A protein surface that mixes hydrophobic side chains with acidic and basic ones poses a chemical problem: a binder must cover the oily parts while giving any charges it buries a suitable partner. Here that surface is a largely helical site on an antitoxin Xre/MbcA/ParS-like toxin-binding domain-containing protein from Pseudomonadota. The binder is a nanobody, with three variable loops (CDR1 to CDR3) on a framework.

Target sequence, possibly a single domain of the protein: MTENFAVQYSKVLKRATQVLGSREAAERWMAAPALGLERRRPIDMLSNAEDLEVLETFLGRIEYGVYH

Starting nanobody: EVQLVESGGGLVQPGRSLTLSCAASGFTSDHFVIGWYRQAPGKQRELVAAILKHYTEYADSVKGRFTISRDNAKNSIYLQMNSLRPEDTALYYCAAIDIDNTDKKYWGQGTQVTVSS

Structure prediction before any mutation:
């Protein structure tokens, strides 16, 4: 279970780095409440599949909006 | 190369306190999840506490009694254990997981904590 936190943090951080443009921006995003996530912090959403899907969808919307 | 060396274990009476130390070498980055794990005889190794940058996490059984901290200047991680119980008796390990390569886990050799009258 604990190794799962490290794995999920790493996966989401890599994805967020690609979408947000830098590791520093991705780390800030991970630690800060976001309005589009009902003011939850992404780092608090790594423990179940439903929250992980919400995070991926959120990042996908940012990425799609930037290119489209 | 990453090396982890635990110290501070011992025999203590219930209700007393103990501080474990984990001296780390071979990395100085906050890109590692550092944790304390424990294993009692016949049981699986379980997480006790973990730290990544400002984020800390604890097993439910130790919340309010144990505190994990790090000293970047000394490249060391500490586990302050208060209100010790016989159930805390175990071999305690320090471990590090590289965020940039989560298949790589580094383990110390362990330090024994025994809580008994």
């Amino acid at each position: 279970m604990t190794e799962n936190f490290a794995v999920q943090y790493s996966k989401v951080l890599k994805r967020a780095t690609q979408v947000l443009g830098s590791r520093e921006a991705a780390e800030r995003w991970m630690a800060a409440p976001a309005l589009g996530l009902e003011r939850r912090r992404p780092i608090d959403m790594l423990s179940n599949a439903e929250d992980l899907e919400v995070l991926e969808t959120f990042l996908g919307r940012i990425e799609y909006g930037v290119y489209h | 190369e990453v090396q982890l060396v635990e110290s501070g274990g011992g025999l203590v009476q219930p209700g007393r306190s103990l501080t474990l130390s984990c001296a780390a070498s071979g990395f100085t980055s906050d890109h590692f999840v550092i944790g304390w794990y424990r294993q009692a005889p016949g049981k699986q190794r379980e997480l006790v506490a973990a730290i990544l940058k400002h984020y800390t996490e604890y097993a439910d059984s130790v919340k309010g009694r144990f505190t994990i901290s790090r000293d970047n200047a000394k490249n060391s991680i500490y586990l302050q254990m208060n209100s010790l119980r016989p159930e805390d008796t175990a071999l305690y390990y320090c471990a590090a997981i590289d965020i940039d390569n989560t298949d790589k886990k580094y383990w110390g050799q362990g330090t024994q904590v025994t809580v008994s009258s």

All structures and outcomes here are computed predictions, untested by experiment. Each design makes one substitution in the current lead, initially the starting nanobody. Numbering is sequential along each chain, not by an antibody scheme, and residues belong to the binder unless identified as the target's.

## Design 1: D100→R

What does reversing a CDR3 charge with D100→R do?

Result: It scores far below the current lead. D100 forms a salt bridge with target R23, whereas the variant cannot be placed reliably. Arginine probably turns that attraction into repulsion.

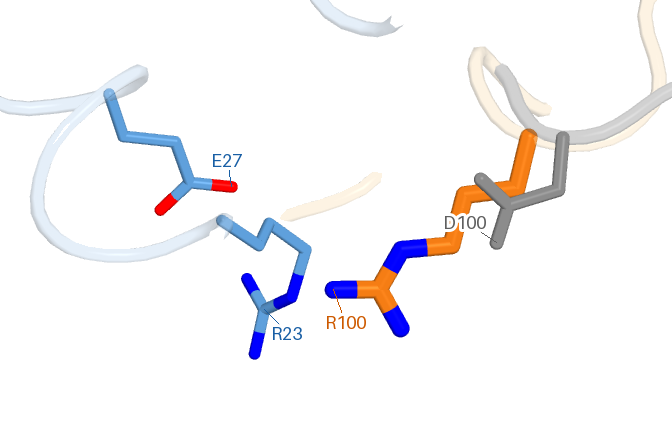
D100→R with target R23 and E27, showing the old side chain in gray, the new in orange and target residues in blue. Each close-up shows one of several predicted models, with close polar atoms joined by dashes; the discussion ignores those that don't recur across predictions.

## Design 2: D100→W

How does a neutral aromatic, D100→W, fare there?

Result: This design scores below the lead. Its pose is uncertain, but tryptophan cannot form the salt bridge with target R23, and its large ring apparently fails to compensate.

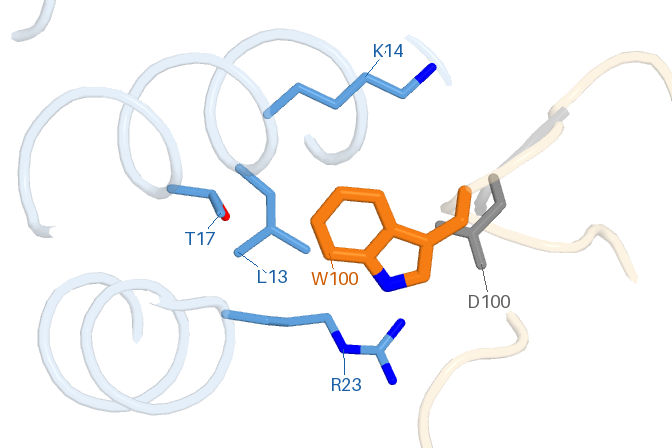
D100→W with target L13, K14, T17 and R23.

## Design 3: I99→P

What if I99→P constrains the CDR3 backbone?

Result: Proline scores below isoleucine. I99 rests against target Y9 and S10, and its backbone hydrogen-bonds to that serine. No dependable pose emerges for the variant; proline's ring and missing amide hydrogen may disturb this arrangement.

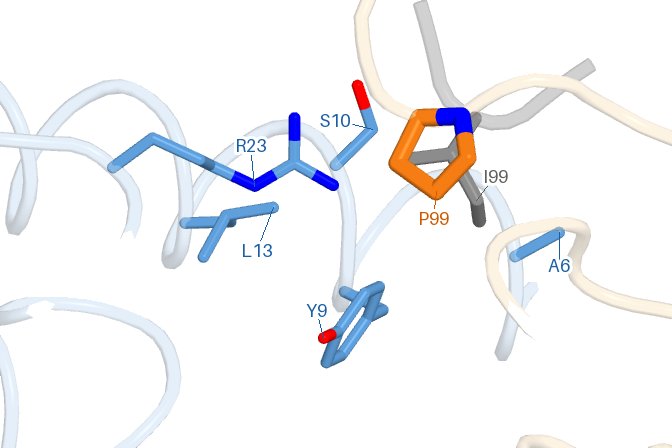
I99→P with target A6, Y9, S10, L13 and R23.

## Design 4: K105→R

Does exchanging basic residues in CDR3, K105→R, matter?

Result: The two score about level, so the lead stays. Arginine keeps the salt bridge to target E3 but loses lysine's close packing against it, while framework Y37 gains contact with that glutamate.

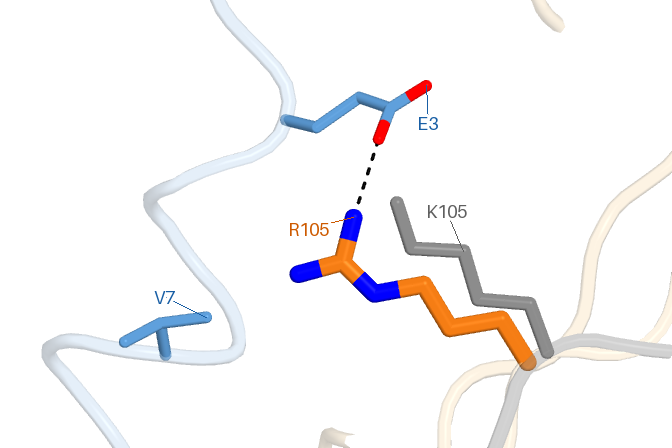
K105→R with target E3 and V7.

## Design 5: D30→S

What follows when D30→S removes a CDR1 charge?

Result: The score is essentially unchanged, and D30 stays. Neither side chain touches the target consistently, which likely explains the indifference.

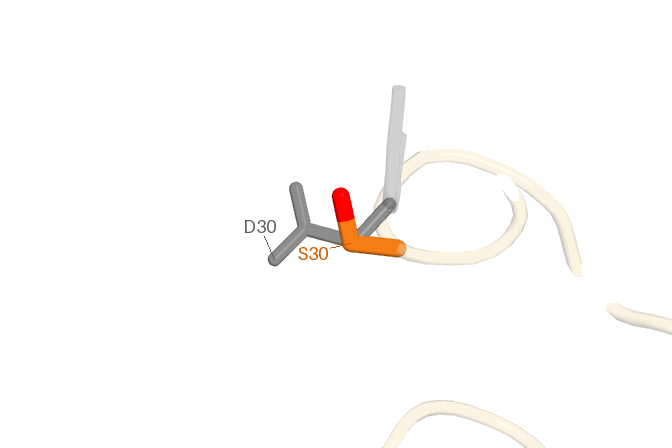
D30→S, with no target residue near enough to draw.

## Design 6: I97→V

How does trimming a carbon from CDR3 with I97→V play out?

Result: It scores on a par with the lead and is not kept. Isoleucine touches target E3 and A6, while valine reaches only the alanine, suggesting that the glutamate contact adds little.

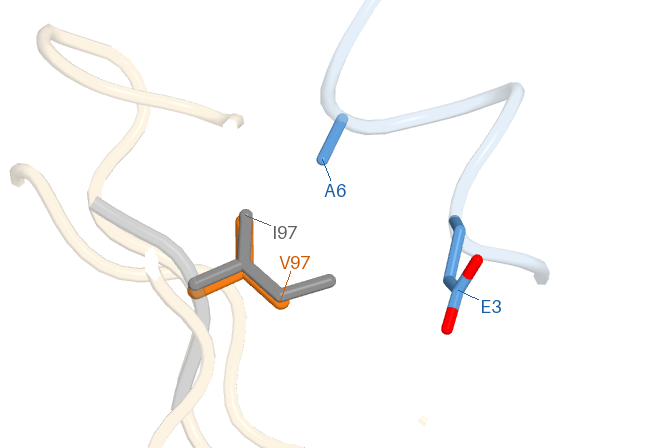
I97→V with target E3 and A6.

## Design 7: D100→E

What happens when D100→E lengthens the acid?

Result: Glutamate scores below aspartate. The charge is conserved, yet the variant has no trustworthy placement. The salt bridge to target R23, or the loop's shape, may depend on aspartate's shorter reach.

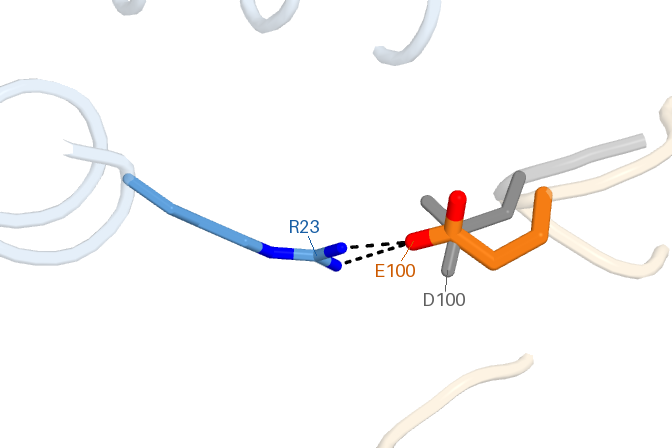
D100→E with target R23.

## Design 8: H31→G

What is the effect of deleting a CDR1 side chain with H31→G?

Result: The design scores about the same, and the lead is retained. Histidine's contact with target R23 disappears, while I99 picks up target A6. Either the lost contact matters little or the new one offsets it.

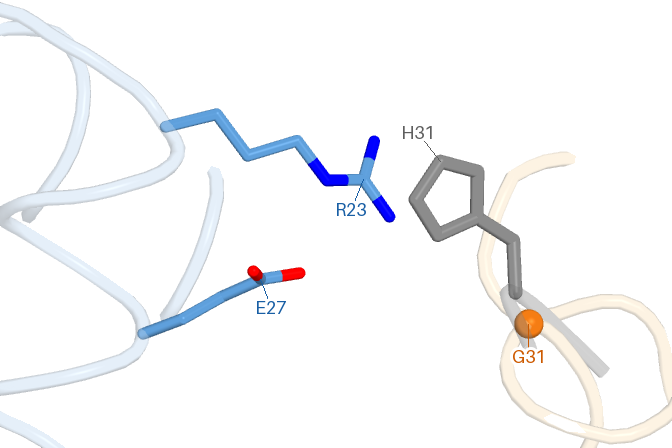
H31→G with target R23 and E27.

## Design 9: T102→S

How does CDR3 respond to T102→S?

Result: The score falls below the lead's. T102 sits against target V7, and serine lacks the methyl group that plausibly makes this nonpolar contact. The variant's pose is too uncertain to confirm that.

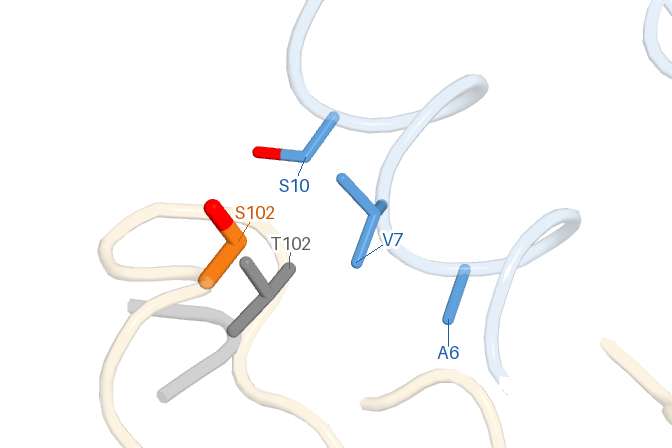
T102→S with target A6, V7 and S10.

## Design 10: E57→Y

What does trading an acid for an aromatic in CDR2, E57→Y, do?

Result: It scores above the starting nanobody and becomes the current lead. Glutamate only grazes target F5, whereas tyrosine lies against target F5 and I43, a hydrophobic patch that probably suits its ring.

The pose also shifts, so the gain may extend beyond this contact. Y55 leaves that patch for target E27, which K53 now presses against too. Framework L47 gains target F5, and V33 loses target A6.

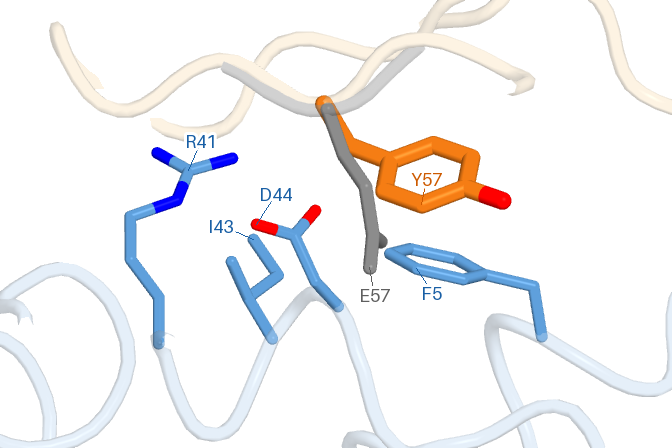
E57→Y with target F5, R41, I43 and D44, the old binder overlaid on the new pose.

## Design 11: K53→A

With Y57 in place, what comes of K53→A in CDR2?

Result: Alanine scores below lysine. Both the packing and the salt bridge with target E27 vanish, the likely cause. Among other changes, Y55 loses target E27 and Y57 loses target I43, though V33 regains target A6.

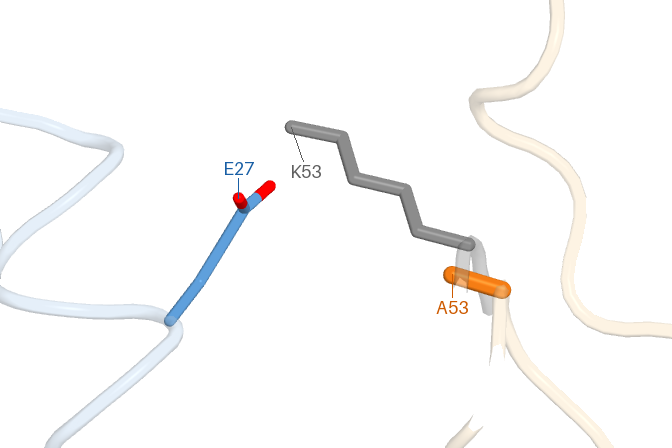
K53→A with target E27.

## Design 12: T102→N

What if T102→N puts an amide in CDR3?

Result: This one scores far below the lead. Threonine's contact with target V7 gives way to an unresolved pose. Asparagine, like serine, is polar and has no methyl group, supporting the idea that this spot favors a small nonpolar surface.

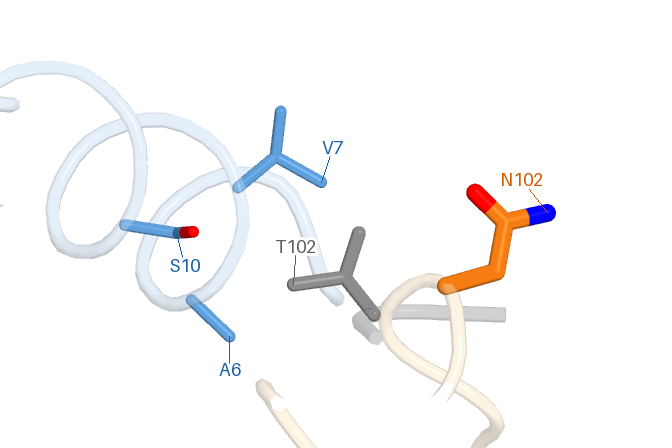
T102→N with target A6, V7 and S10, the variant overlaid on the earlier design's pose.

## Design 13: T56→D

How does adding an acid to CDR2 with T56→D turn out?

Result: It scores below the lead. The T56 backbone hydrogen-bonds to target R41, but aspartate makes no lasting contact despite its complementary charge. Y55 and Y57 also lose target E27 and I43, respectively, as L52 and H54 gain contacts, suggesting that the loop settles differently.

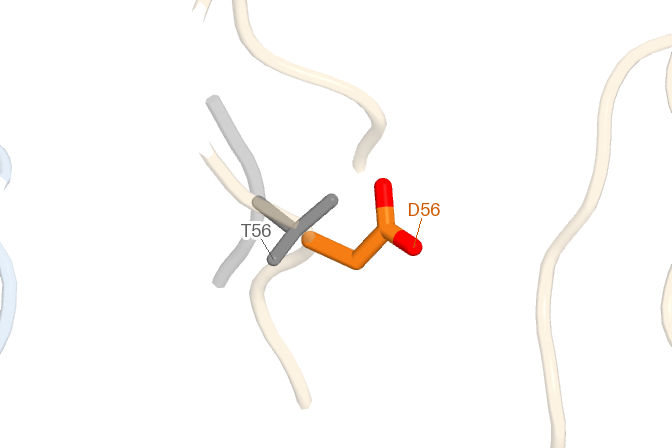
T56→D, with no target residue near enough to draw.

## Design 14: L52→V

What does a smaller hydrophobic residue in CDR2, L52→V, bring?

Result: Valine scores above leucine and joins Y57 in the current lead. Both side chains touch target Y9, so that contact alone does not explain the gain. V33 gains target A6 and A50 gains target F5, while I99 loses target A6 and Y9. Less bulk may let neighboring residues sit closer.

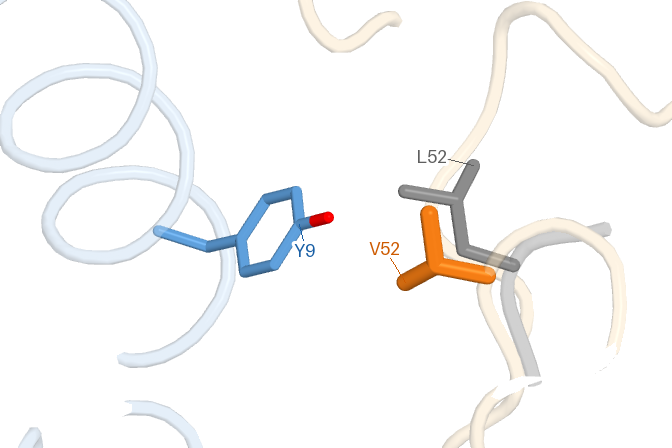
L52→V with target Y9.

## Design 15: Y57→N

What happens when Y57→N replaces the ring with an amide?

Result: The design scores below the lead. Tyrosine now covers target F5, I43 and D44. Asparagine still touches target F5 and hydrogen-bonds to target D44 and the target I43 backbone, while I97 loses target E3. The new bonds apparently cannot replace the ring's broad contact.

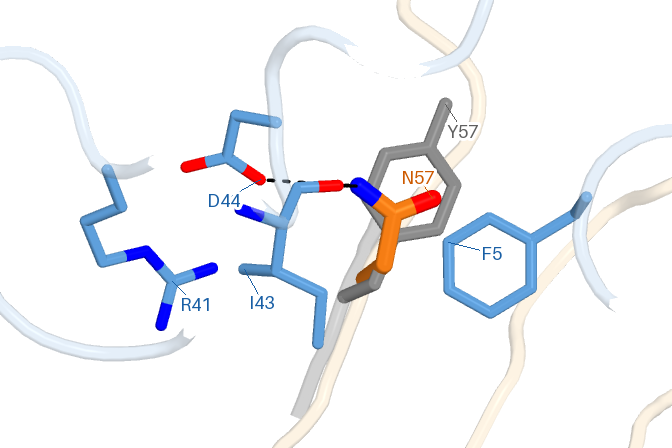
Y57→N with target F5, R41, I43 and D44.

## Design 16: K105→E

How does the CDR3 charge reversal K105→E fare?

Result: It scores roughly even with the lead and is not adopted. In this lead K105 only brushes target E3, so there seems little to lose. Glutamate makes no persistent contact, and I97 and W107 lose target E3 at no evident cost.

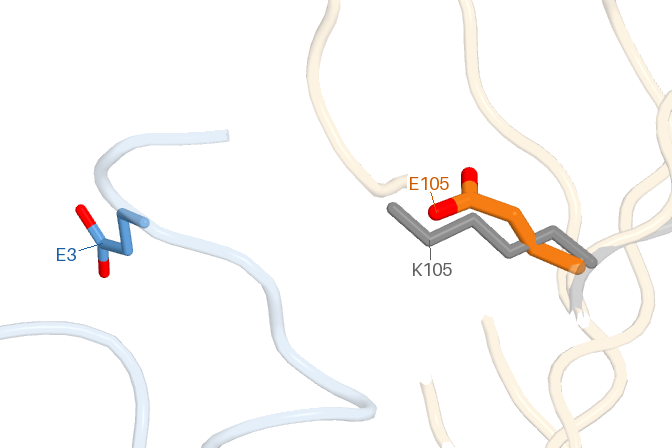
K105→E with target E3.

## What this target asks of a binder

The best design overall is design 14, which carries E57→Y and L52→V and scores far above the start. Its interface is predicted with moderate confidence.

Final nanobody: EVQLVESGGGLVQPGRSLTLSCAASGFTSDHFVIGWYRQAPGKQRELVAAIVKHYTYYADSVKGRFTISRDNAKNSIYLQMNSLRPEDTALYYCAAIDIDNTDKKYWGQGTQVTVSS

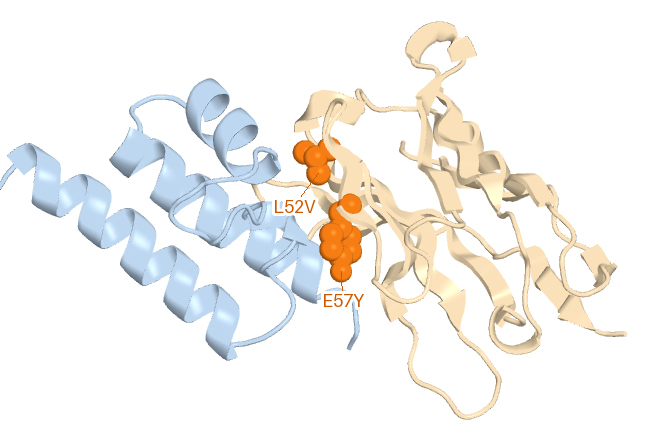
The final complex, with the target pale blue, the binder pale orange and the substituted V52 and Y57 side chains as orange spheres.

In CDR2, the predictions favor an aromatic ring at 57 over target F5 and I43, with V33, L47 and A50 also gathered around that phenylalanine. They favor a compact hydrophobic residue at 52 against target Y9, lysine at 53 paired with target E27, and threonine over aspartate at 56, whose backbone meets target R41.

In CDR3, they favor aspartate at 100 for target R23, threonine at 102 against target V7, and isoleucine over proline at 99, whose backbone bonds to target S10. Positions 30, 31, 97 and 105 tolerate the substitutions tried.

The predictions argue most strongly against arginine at 100 and asparagine at 102. They also disfavor trading the ring at 57 for a smaller polar group, stripping the side chain at 53, and even the conservative D100→E and T102→S.